# Fitting an antibody to the charged helices of an MT0933-like antitoxin

A helical surface that mixes lysine, arginine and glutamate with hydrophobic side chains poses an awkward chemical problem. A binder has to cover the nonpolar parts while compensating any charge it strips of water. The target here was such a surface on an MT0933-like antitoxin protein from Actinomycetes, and the binder was an antibody Fv. All structures and binding outcomes were computed, with nothing measured experimentally.

Target sequence: MGIADSFKEMADKAVDKLGGTDKAKEAVETAGDKVDERTGGKYAGQVDKGQEMARDHLERNRDDRTA

Starting Fv: VH: QVQLPESGPRLVKPSETLSLTCSVSGESINNYKYYWTWIRQHPGKGLEWIGNIDFSGDTDYSPSLKTRLTISIDTSKNQFYLRLNSATAADTAVYYCARGDGELLLLNLGPDGMDVWGQGTTVTVSS VL: DIVMTQSPLSLPVTPGEPASISCRSSQSLVNIFGENLVDWYLQKPGQSPQLLIYLASNRFSGVPDRFSGSGSGTYFTLKISRVEAEDVGVYYCMQSLQYPPTFGQGTKVEIK

Structure prediction before any mutation:
Amino acid sequence: MGIADSFKEMADKAVDKLGGTDKAKEAVETAGDKVDERTGGKYAGQVDKGQEMARDHLERNRDDRTA
Amino acid sequence: QVQLPESGPRLVKPSETLSLTCSVSGESINNYKYYWTWIRQHPGKGLEWIGNIDFSGDTDYSPSLKTRLTISIDTSKNQFYLRLNSATAADTAVYYCARGDGELLLLNLGPDGMDVWGQGTTVTVSS
Amino acid sequence: DIVMTQSPLSLPVTPGEPASISCRSSQSLVNIFGENLVDWYLQKPGQSPQLLIYLASNRFSGVPDRFSGSGSGTYFTLKISRVEAEDVGVYYCMQSLQYPPTFGQGTKVEIK
């Protein structure tokens, strides 16, 4: 599909705009909540997976920088 | 209650710069959850999207206006701005500012809808 | 750019009767969630536009239930089940799937 890619792209933009991984994780959470609100929860499972993959992506990028 | 009054000169001479201000009240524009939009309506015609800007200053511009267009934001004044260089009679219109959903923009899902609009300001480009 | 074509462009109505406005897009307006990225706006005489319907079929807060939206893909309809005098104005569809967002030409609804 493309749901995980959309949240992953959003996560990358949020790191730059909000100034950090923790703020980007918060933005990923609230964006998913927003999608669920407007769709009446119809895609909640897909949104949850997208958020999880985005958070994991953000943590992997943080870990890559520590080497 | 969120409001978006537009202001600026009502008469602009050809070749000069059209400059407008949208003053946002009732909420902060320093908020990643929203984006801020300019739209215009030519006399006796429909609506035309001009461009938008988010809290960080990132913009999207109408391809037909891009070479003459600057949209900017000042979060300390809670305002965003339209500048359209080299004005011609074709730029005569009512100009609106509007609010859209910034979270969905970050997801590349496009705006959900412009749910708050200003009252509009008429700009005439004439000699 | 995605072209939005409205029909009719002028719609004289009698109060109490139904009205229907169509909007056709030059390409599909479906996003990755299966949602149709079409909004409907009403611009009453002398006023700025106001959002009526988003995502093709959802009424915005405060919009009377006599307004309904439907459609998918490239063809969308706004219906007013029983027109009231306050419903006069110009109705616009707008797509927001791709930049630039684009509007239909508008449908002027007026009392005949």
């Amino acid at each position: 599909m493309g749901i995980a890619d959309s949240f992953k792209e959003m996560a990358d933009k949020a790191v730059d705009k909000l100034g950090g991984t923790d703020k980007a994780k918060e933005a990923v959470e609230t964006a998913g909540d927003k999608v669920d609100e407007r769709t009446g929860g119809k895609y909640a499972g897909q949104v949850d997976k997208g958020q999880e993959m985005a958070r994991d992506h953000l943590e992997r990028n943080r870990d890559d920088r520590t080497a | 209650q969120v409001q978006l009054p537009e202001s600026g000169p009502r008469l602009v001479k050809p070749s000069e710069t059209l400059s407008l201000t949208c003053s946002v009240s009732g909420e902060s524009i320093n908020n990643y959850k929203y984006y801020w939009t300019w739209i215009r309506q030519h006399p006796g015609k429909g609506l035309e999207w001009i461009g938008n800007i988010d809290f960080s200053g990132d913009t999207d511009y109408s391809p037909s206006l891009k070479t003459r267009l600057t949209i900017s934001i000042d979060t300390s004044k809670n305002q965003f701005y339209l500048r359209l260089n080299s004005a011609t009679a074709a730029d005569t219109a009512v100009y609106y500012c509007a609010r859209g959903d910034g979270e969905l923009l970050l997801l590349n899902l496009g705006p959900d809808g412009m749910d708050v609009w200003g009252q509009g300001t008429t700009v005439t480009v004439s000699s | 750019d995605i072209v939005m074509t409205q029909s009719p462009l002028s719609l004289p109505v009698t109060p109490g009767e139904p009205a229907s406005i169509s909007c056709r897009s030059s390409q599909s307006l479906v996003n990755i969630f299966g949602e149709n990225l079409v909004d409907w706006y009403l611009q009453k005489p002398g006023q700025s536009p106001q959002l009526l319907i988003y995502l093709a079929s959802n009424r915005f807060s405060g919009v009377p239930d006599r307004f309904s939206g439907s459609g998918s893909g490239t063809y969308f309809t706004l219906k007013i089940s029983r027109v009231e005098a306050e419903d006069v104005g110009v109705y616009y569809c707008m797509q927001s799937l791709q930049y630039p967002p684009t509007f239909g030409q508008g449908t002027k609804v007026e009392i005949k």

Numbering runs sequentially along each chain, without an antibody numbering scheme. Each variant was built on the best design so far, called the baseline.

## 1. Heavy-chain Asp54Asn

Asp54, in CDR-H2, formed a salt bridge with the target's Lys17. Within the binder, the Asp54Asn change decreased predicted affinity. The variant could not be placed reliably on the target. Asparagine keeps the shape of aspartate but drops its charge, which suggests that the lysine needed an anionic partner here.

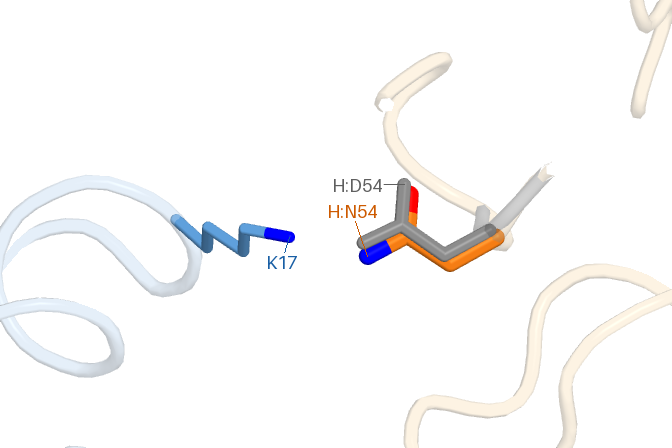
Heavy-chain Asp54Asn near target Lys17, overlaid on the baseline pose, with the old side chain gray, the new one orange and the target blue. In every panel, a dashed line is a polar contact in that particular model; the text goes by what most predictions agree on, which may be fewer bonds.

## 2. Light-chain Ile32Leu

Ile32, in CDR-L1, rested against the target's Ile3. Binding-wise, the Ile32Leu variant was predicted to be essentially unchanged, and the baseline stayed. Leucine gave up Ile3 and only grazed the target's Ser6, so the original hydrophobic contact probably contributed little.

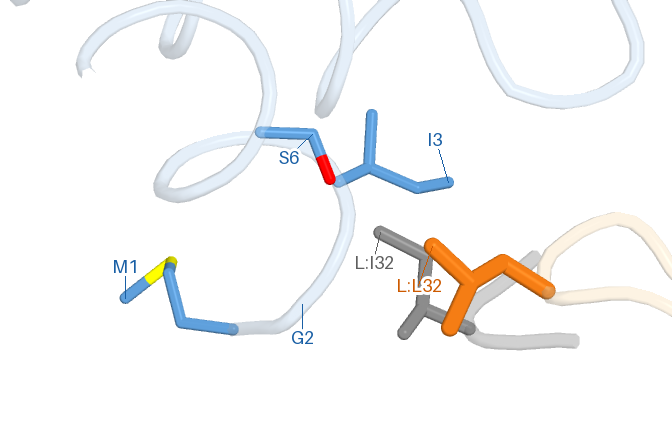
Light-chain Ile32Leu with target Met1, Gly2, Ile3 and Ser6.

## 3. Heavy-chain Phe55Tyr + Asp101Gln + Glu103Asn

Phe55 lay against the target's Lys17 and Leu18. In CDR-H3, Asp101 paired with target Lys34, while Glu103 hydrogen-bonded to Thr30 and touched Ala31 and Lys34. Relative to the baseline, these mutations weakened the modelled association. No dependable pose emerged. Removing the acids around Lys34 is a plausible cause, but the added hydroxyl at position 55 could also have mattered.

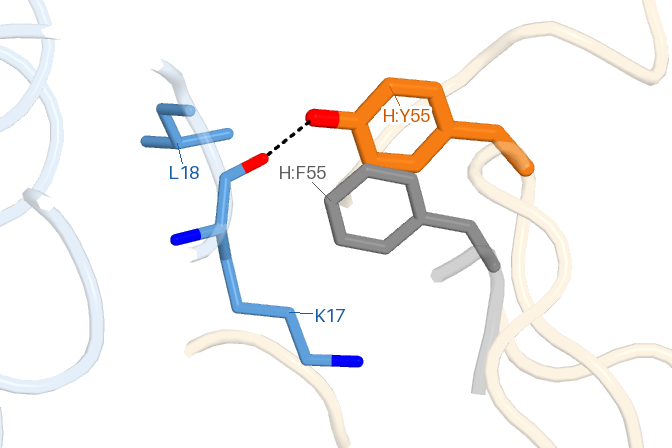
Heavy-chain Phe55Tyr with target Lys17 and Leu18.

## 4. Heavy-chain Leu106Ser

Leu106, in CDR-H3, lay across the target's Met10, Lys13 and Lys17. The Leu106Ser change lowered the expected affinity and left the binding mode uncertain. A lysine has a hydrocarbon stem beneath its charge, so these residues can offer a nonpolar surface that serine was probably too small and polar to cover.

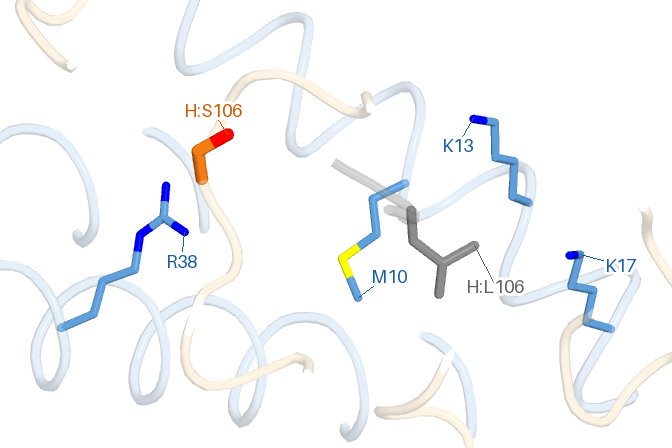
Heavy-chain Leu106Ser overlaid on the baseline pose, with target Met10, Lys13, Lys17 and Arg38.

## 5. Heavy-chain Tyr32Phe + Asn108Leu + light-chain Ile32Phe

Heavy-chain Tyr32, in CDR-H1, touched the target's Leu18 and Ala27 and hydrogen-bonded to Thr30. Asn108 hydrogen-bonded to target Glu9 and Lys13, and light-chain Ile32 touched Ile3. Predicted binding of the triple variant was impaired, and no convincing complex formed. The heavy-chain mutations removed hydrogen-bonding groups and the light-chain one added bulk, but this variant could not separate their effects.

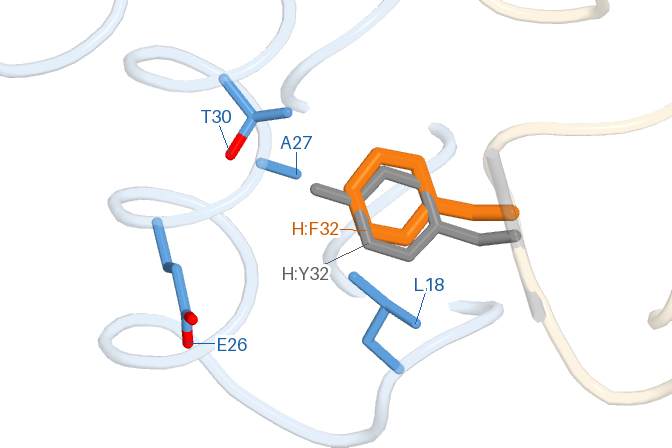
Heavy-chain Tyr32Phe with target Leu18, Glu26, Ala27 and Thr30.

## 6. Heavy-chain Leu106Arg

This variant also replaced the leucine spanning target Met10, Lys13 and Lys17. Leu106Arg weakened the computed association, with no reliable placement. Arginine has plenty of length but would bring a positive charge close to the lysines. Taken with serine, it suggests that this position needs nonpolar bulk.

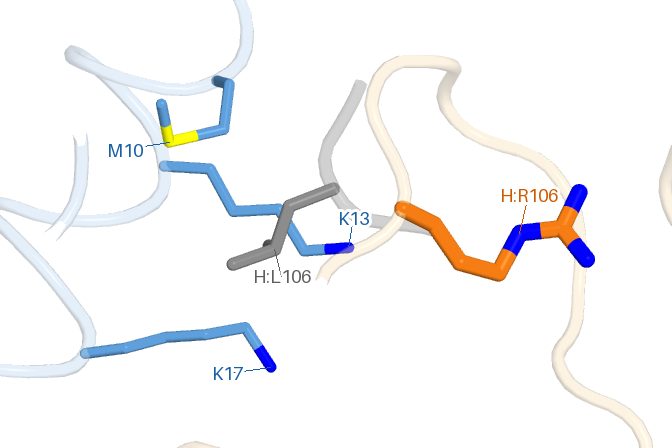
Heavy-chain Leu106Arg with target Met10, Lys13 and Lys17.

## 7. Heavy-chain Asp58Glu

Asp58, in CDR-H2, was another salt-bridge partner of the target's Lys17. Asp58Glu did not appreciably alter predicted affinity and was not carried forward. Glutamate kept the salt bridge and also leaned against the lysine. The position apparently had room for an extra methylene but gained little from it.

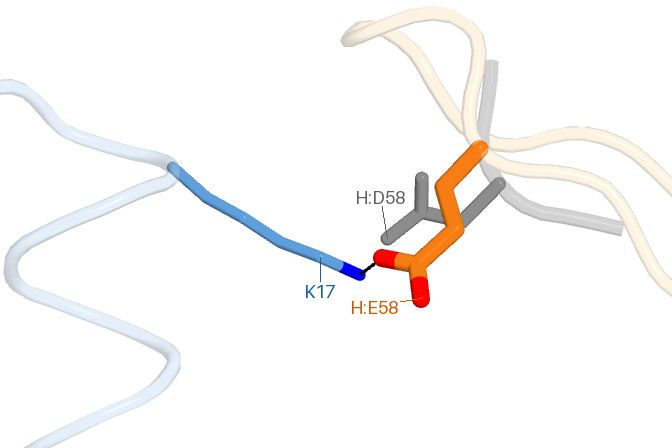
Heavy-chain Asp58Glu with target Lys17.

## 8. Heavy-chain Asp54Thr

Here threonine replaced the aspartate at position 54 that paired with target Lys17. Modelled binding of the variant was impaired, and its pose was unresolved. Threonine, like asparagine, can hydrogen-bond but is neutral, so the missing charge is the simplest explanation for both results.

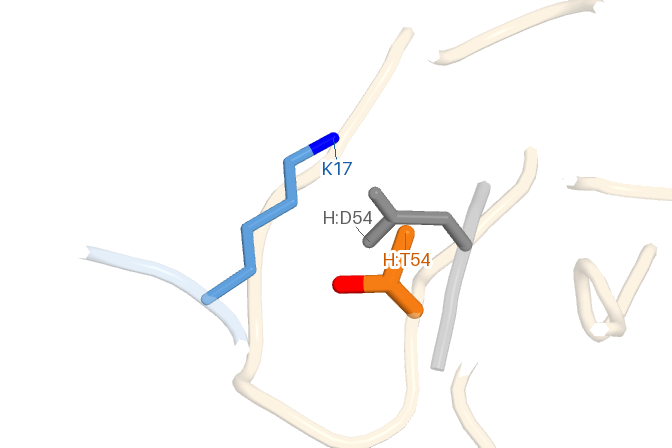
Heavy-chain Asp54Thr with target Lys17.

## 9. Heavy-chain Phe55Val

The ring of Phe55, in CDR-H2, covered parts of the target's Lys17 and Leu18. Relative to the baseline, Phe55Val weakened the predicted association. No trustworthy pose remained. Valine is hydrophobic too, but it probably lacked the reach and breadth to cover the same surface.

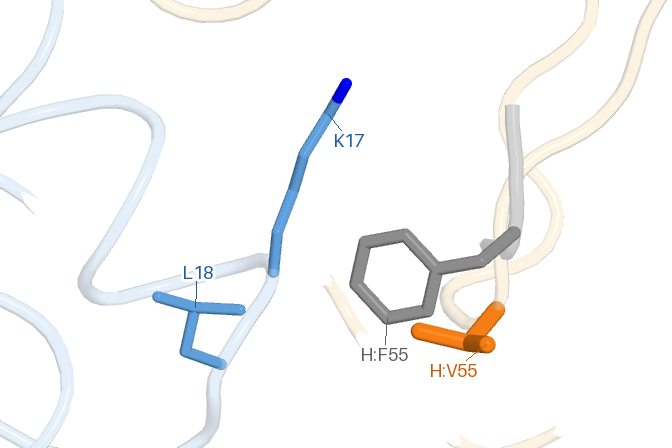
Heavy-chain Phe55Val with target Lys17 and Leu18.

## 10. Heavy-chain Asp58Gln

This mutation put an amide in place of the Asp58 carboxylate that paired with target Lys17. It decreased the expected affinity, and the complex became ill-defined. Glutamine is nearly the same size as the tolerated glutamate, so the comparison points to charge as the requirement.

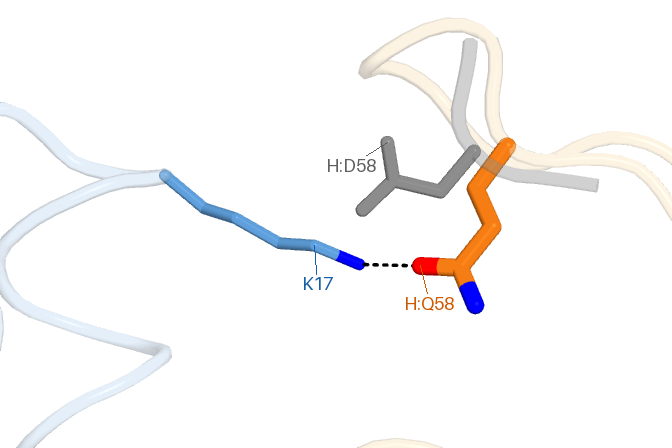
Heavy-chain Asp58Gln with target Lys17.

## 11. Heavy-chain Thr59Ala + Leu109Val + light-chain Pro101Leu

Heavy-chain Thr59, in CDR-H2, and light-chain Pro101, in CDR-L3, had no consistent target contact, while Leu109, in CDR-H3, brushed the target's Val35. Binding-wise, the variant was predicted to be improved, and it became the baseline.

None of the new side chains steadily touched the target, although heavy-chain Ser56 gained a hydrogen bond to target Lys17. A subtle resettling of the loops may have been responsible, and no single mutation can take the credit.

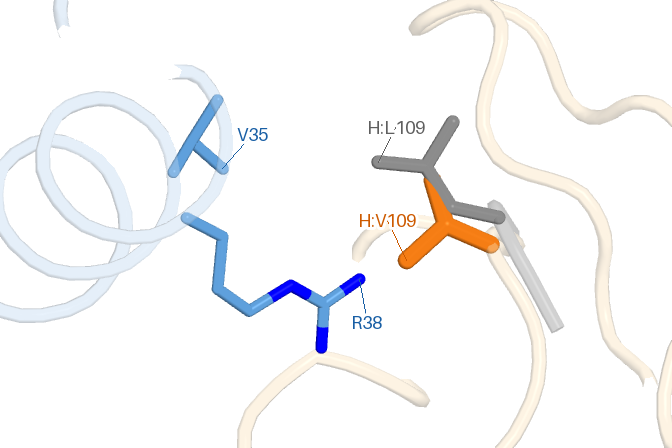
Heavy-chain Leu109Val with target Val35 and Arg38.

## 12. Heavy-chain Tyr32Phe

Tyr32 set its ring against the target's Leu18 and Ala27 and its hydroxyl against Thr30. Tested alone, Tyr32Phe greatly weakened the computed association.

Phenylalanine retained the ring contacts but could not hydrogen-bond to Thr30. Heavy-chain Glu103 also lost its bond to that threonine, and light-chain Ile32 lost touch with target Ile3. The hydroxyl therefore seems to have organized a small polar network, worth more than its size would suggest.

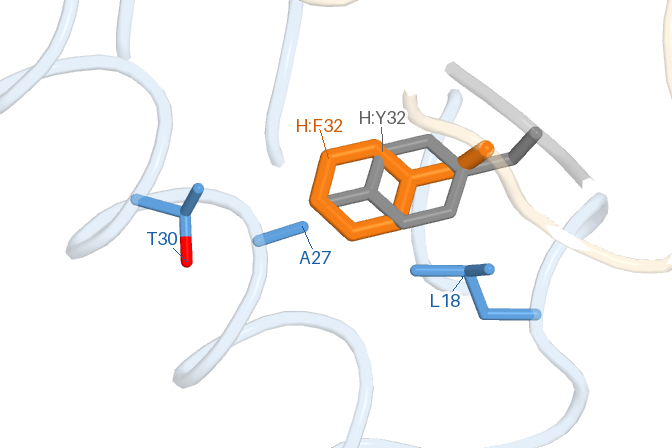
Heavy-chain Tyr32Phe with target Leu18, Ala27 and Thr30.

## 13. Light-chain Asn58Arg

Asn58, in CDR-L2, made no persistent contact with the target. Within the binder, the Asn58Arg change increased predicted affinity, and it was carried forward.

The arginine lay against the target's Arg38 and hydrogen-bonded to its backbone, while the backbone of heavy-chain Gly110 gained a bond to the same residue. Heavy-chain Asn108 lost its bond to target Glu9, and light-chain Ile32 did not touch Ile3 in this model. Putting one arginine beside another looks unfavorable, but heavy-chain Asp112 and light-chain Glu35 already offset the target's charge. The longer side chain probably helped by reaching a backbone carbonyl that asparagine could not.

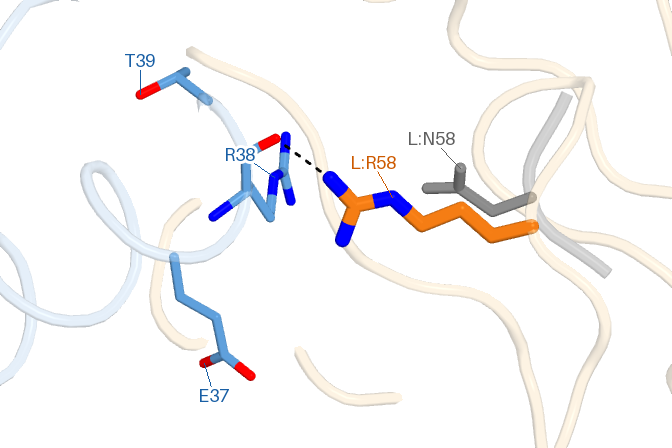
Light-chain Asn58Arg with target Glu37, Arg38 and Thr39.

## 14. Heavy-chain Leu105Trp

Leu105 sat between target-facing leucines in CDR-H3 but had no regular contact of its own. The Leu105Trp variant was expected to bind more strongly and became the baseline.

Tryptophan also stayed clear of the target. Light-chain Ile32 regained target Ile3, and heavy-chain Leu106 moved off Lys13. These shifts do not explain the gain, though the larger ring may have braced the loop.

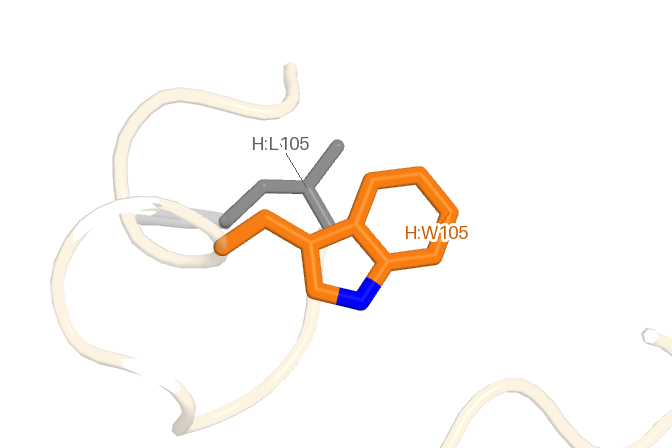
Heavy-chain Leu105Trp, with no target residue close enough to draw.

## 15. Heavy-chain Asp101Asn + light-chain Asn31Glu + Phe33Met

Heavy-chain Asp101 paired with the target's Lys34, and light-chain Asn31 skimmed Arg38. Phe33, in CDR-L1, nestled among target Ile3, Val35, Thr39 and Tyr43, with its backbone hydrogen-bonded to Tyr43. Relative to the baseline, the combination sharply weakened the modelled association. No credible pose was found. Losing the salt bridge or the aromatic ring could have caused this, and a contribution from the new glutamate cannot be excluded.

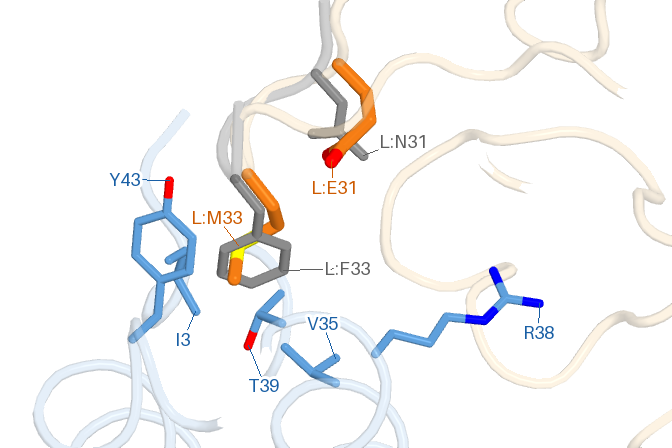
Light-chain Phe33Met and Asn31Glu with target Ile3, Val35, Arg38, Thr39 and Tyr43.

## 16. Heavy-chain Tyr32Trp

The tyrosine still touched target Leu18 and Ala27 and hydrogen-bonded to Thr30. The Tyr32Trp change decreased predicted affinity.

Tryptophan touched the same residues but made no hydrogen bond to Thr30. Heavy-chain Glu103 lost its bonds to Thr30 and the target's Ala31 backbone, gaining a salt bridge to Lys34, while Leu106 returned to Lys13. As with phenylalanine, an aromatic ring apparently could not make up for the disrupted network around Thr30.

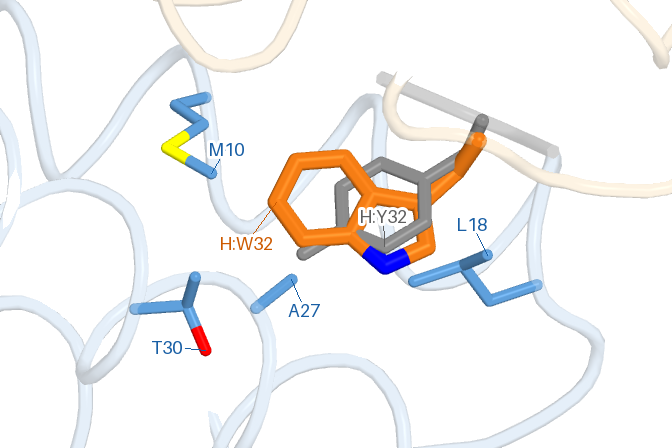
Heavy-chain Tyr32Trp with target Met10, Leu18, Ala27 and Thr30.

## 17. Heavy-chain Asp60Lys

Asp60, in CDR-H2, had no sustained contact with the target. Computed binding of the Asp60Lys variant was improved, and the mutation was kept. Lysine made no steady contact either, so the interface offers no direct explanation. The charge reversal may have eased repulsion within an acidic loop or acted at long range on the target.

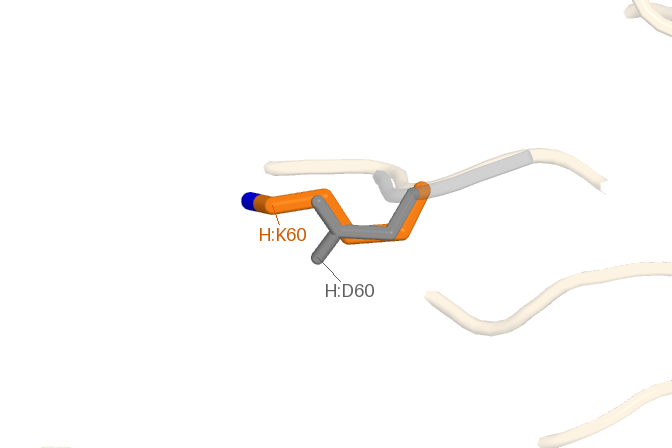
Heavy-chain Asp60Lys, with no target residue close enough to draw.

## 18. Light-chain Phe33Pro

Phe33 contacted the target's Ile3, Val35, Thr39 and Tyr43 and made a backbone hydrogen bond to Tyr43. Phe33Pro greatly weakened the predicted association, leaving no well-defined complex. Proline removes the aromatic ring, lacks a backbone NH and restricts the loop, and any of these could have contributed.

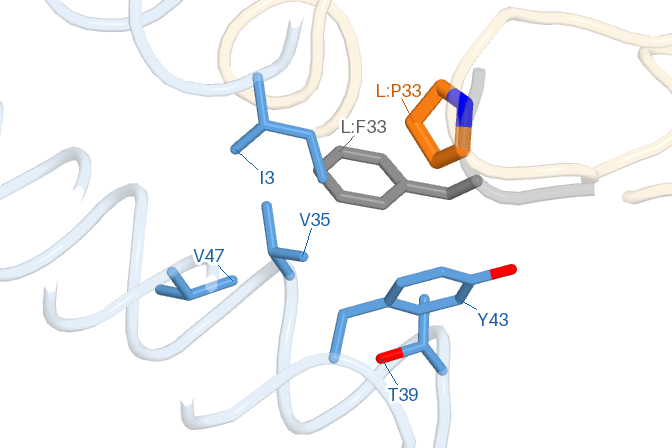
Light-chain Phe33Pro overlaid on the baseline pose, with target Ile3, Val35, Thr39, Tyr43 and Val47.

## What the target asks of a binder

The best design was variant 17, which carried heavy-chain Thr59Ala + Asp60Lys + Leu105Trp + Leu109Val and light-chain Asn58Arg + Pro101Leu. Its predicted binding was far better than that of the starting Fv, and its interface was modelled with confidence.

Final Fv: VH: QVQLPESGPRLVKPSETLSLTCSVSGESINNYKYYWTWIRQHPGKGLEWIGNIDFSGDAKYSPSLKTRLTISIDTSKNQFYLRLNSATAADTAVYYCARGDGELWLLNVGPDGMDVWGQGTTVTVSS VL: DIVMTQSPLSLPVTPGEPASISCRSSQSLVNIFGENLVDWYLQKPGQSPQLLIYLASRRFSGVPDRFSGSGSGTYFTLKISRVEAEDVGVYYCMQSLQYPLTFGQGTKVEIK

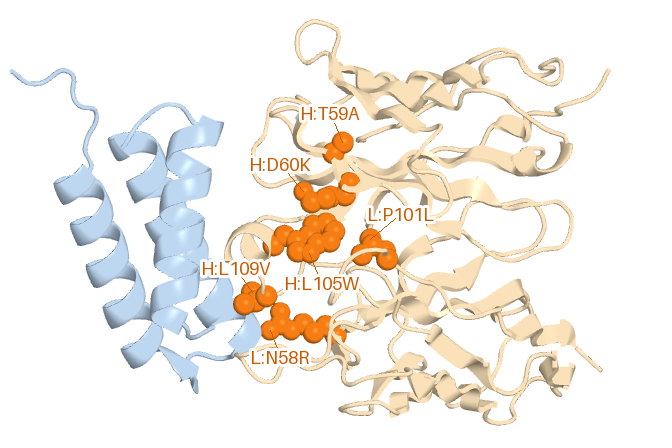
The final complex, with the target pale blue, the binder pale orange and the side chains that differ from the start as orange spheres.

The predictions favor meeting the target's basic residues with acids. Target Lys17 called for carboxylates at heavy-chain 54 and 58, with either aspartate or glutamate acceptable at 58. In the final model, heavy-chain Asp101 and Asp112 paired with target Lys34, and Asp112 and light-chain Glu35 with Arg38, although these acids were never tested individually. Arginine at light-chain 58 added hydrogen bonds to the target backbone at Glu37 and Arg38.

They also favor substantial hydrophobic side chains between the charges: heavy-chain Phe55 over target Lys17 and Leu18, Leu106 over Met10 and Lys17, and light-chain Phe33 among Ile3, Val35, Thr39 and Tyr43. Heavy-chain Leu104 and Leu107 extended this nonpolar surface but were not varied. At heavy-chain 32, tyrosine was preferred, apparently because it both covered target Leu18 and Ala27 and hydrogen-bonded to Thr30.

The models argue against neutralizing the acids around target Lys17, removing that tyrosine hydroxyl, shrinking heavy-chain Phe55, making heavy-chain 106 polar or cationic, and putting proline at light-chain 33. They favor keeping this core and exploring its margins, since every predicted gain came from positions that previously had little or no target contact.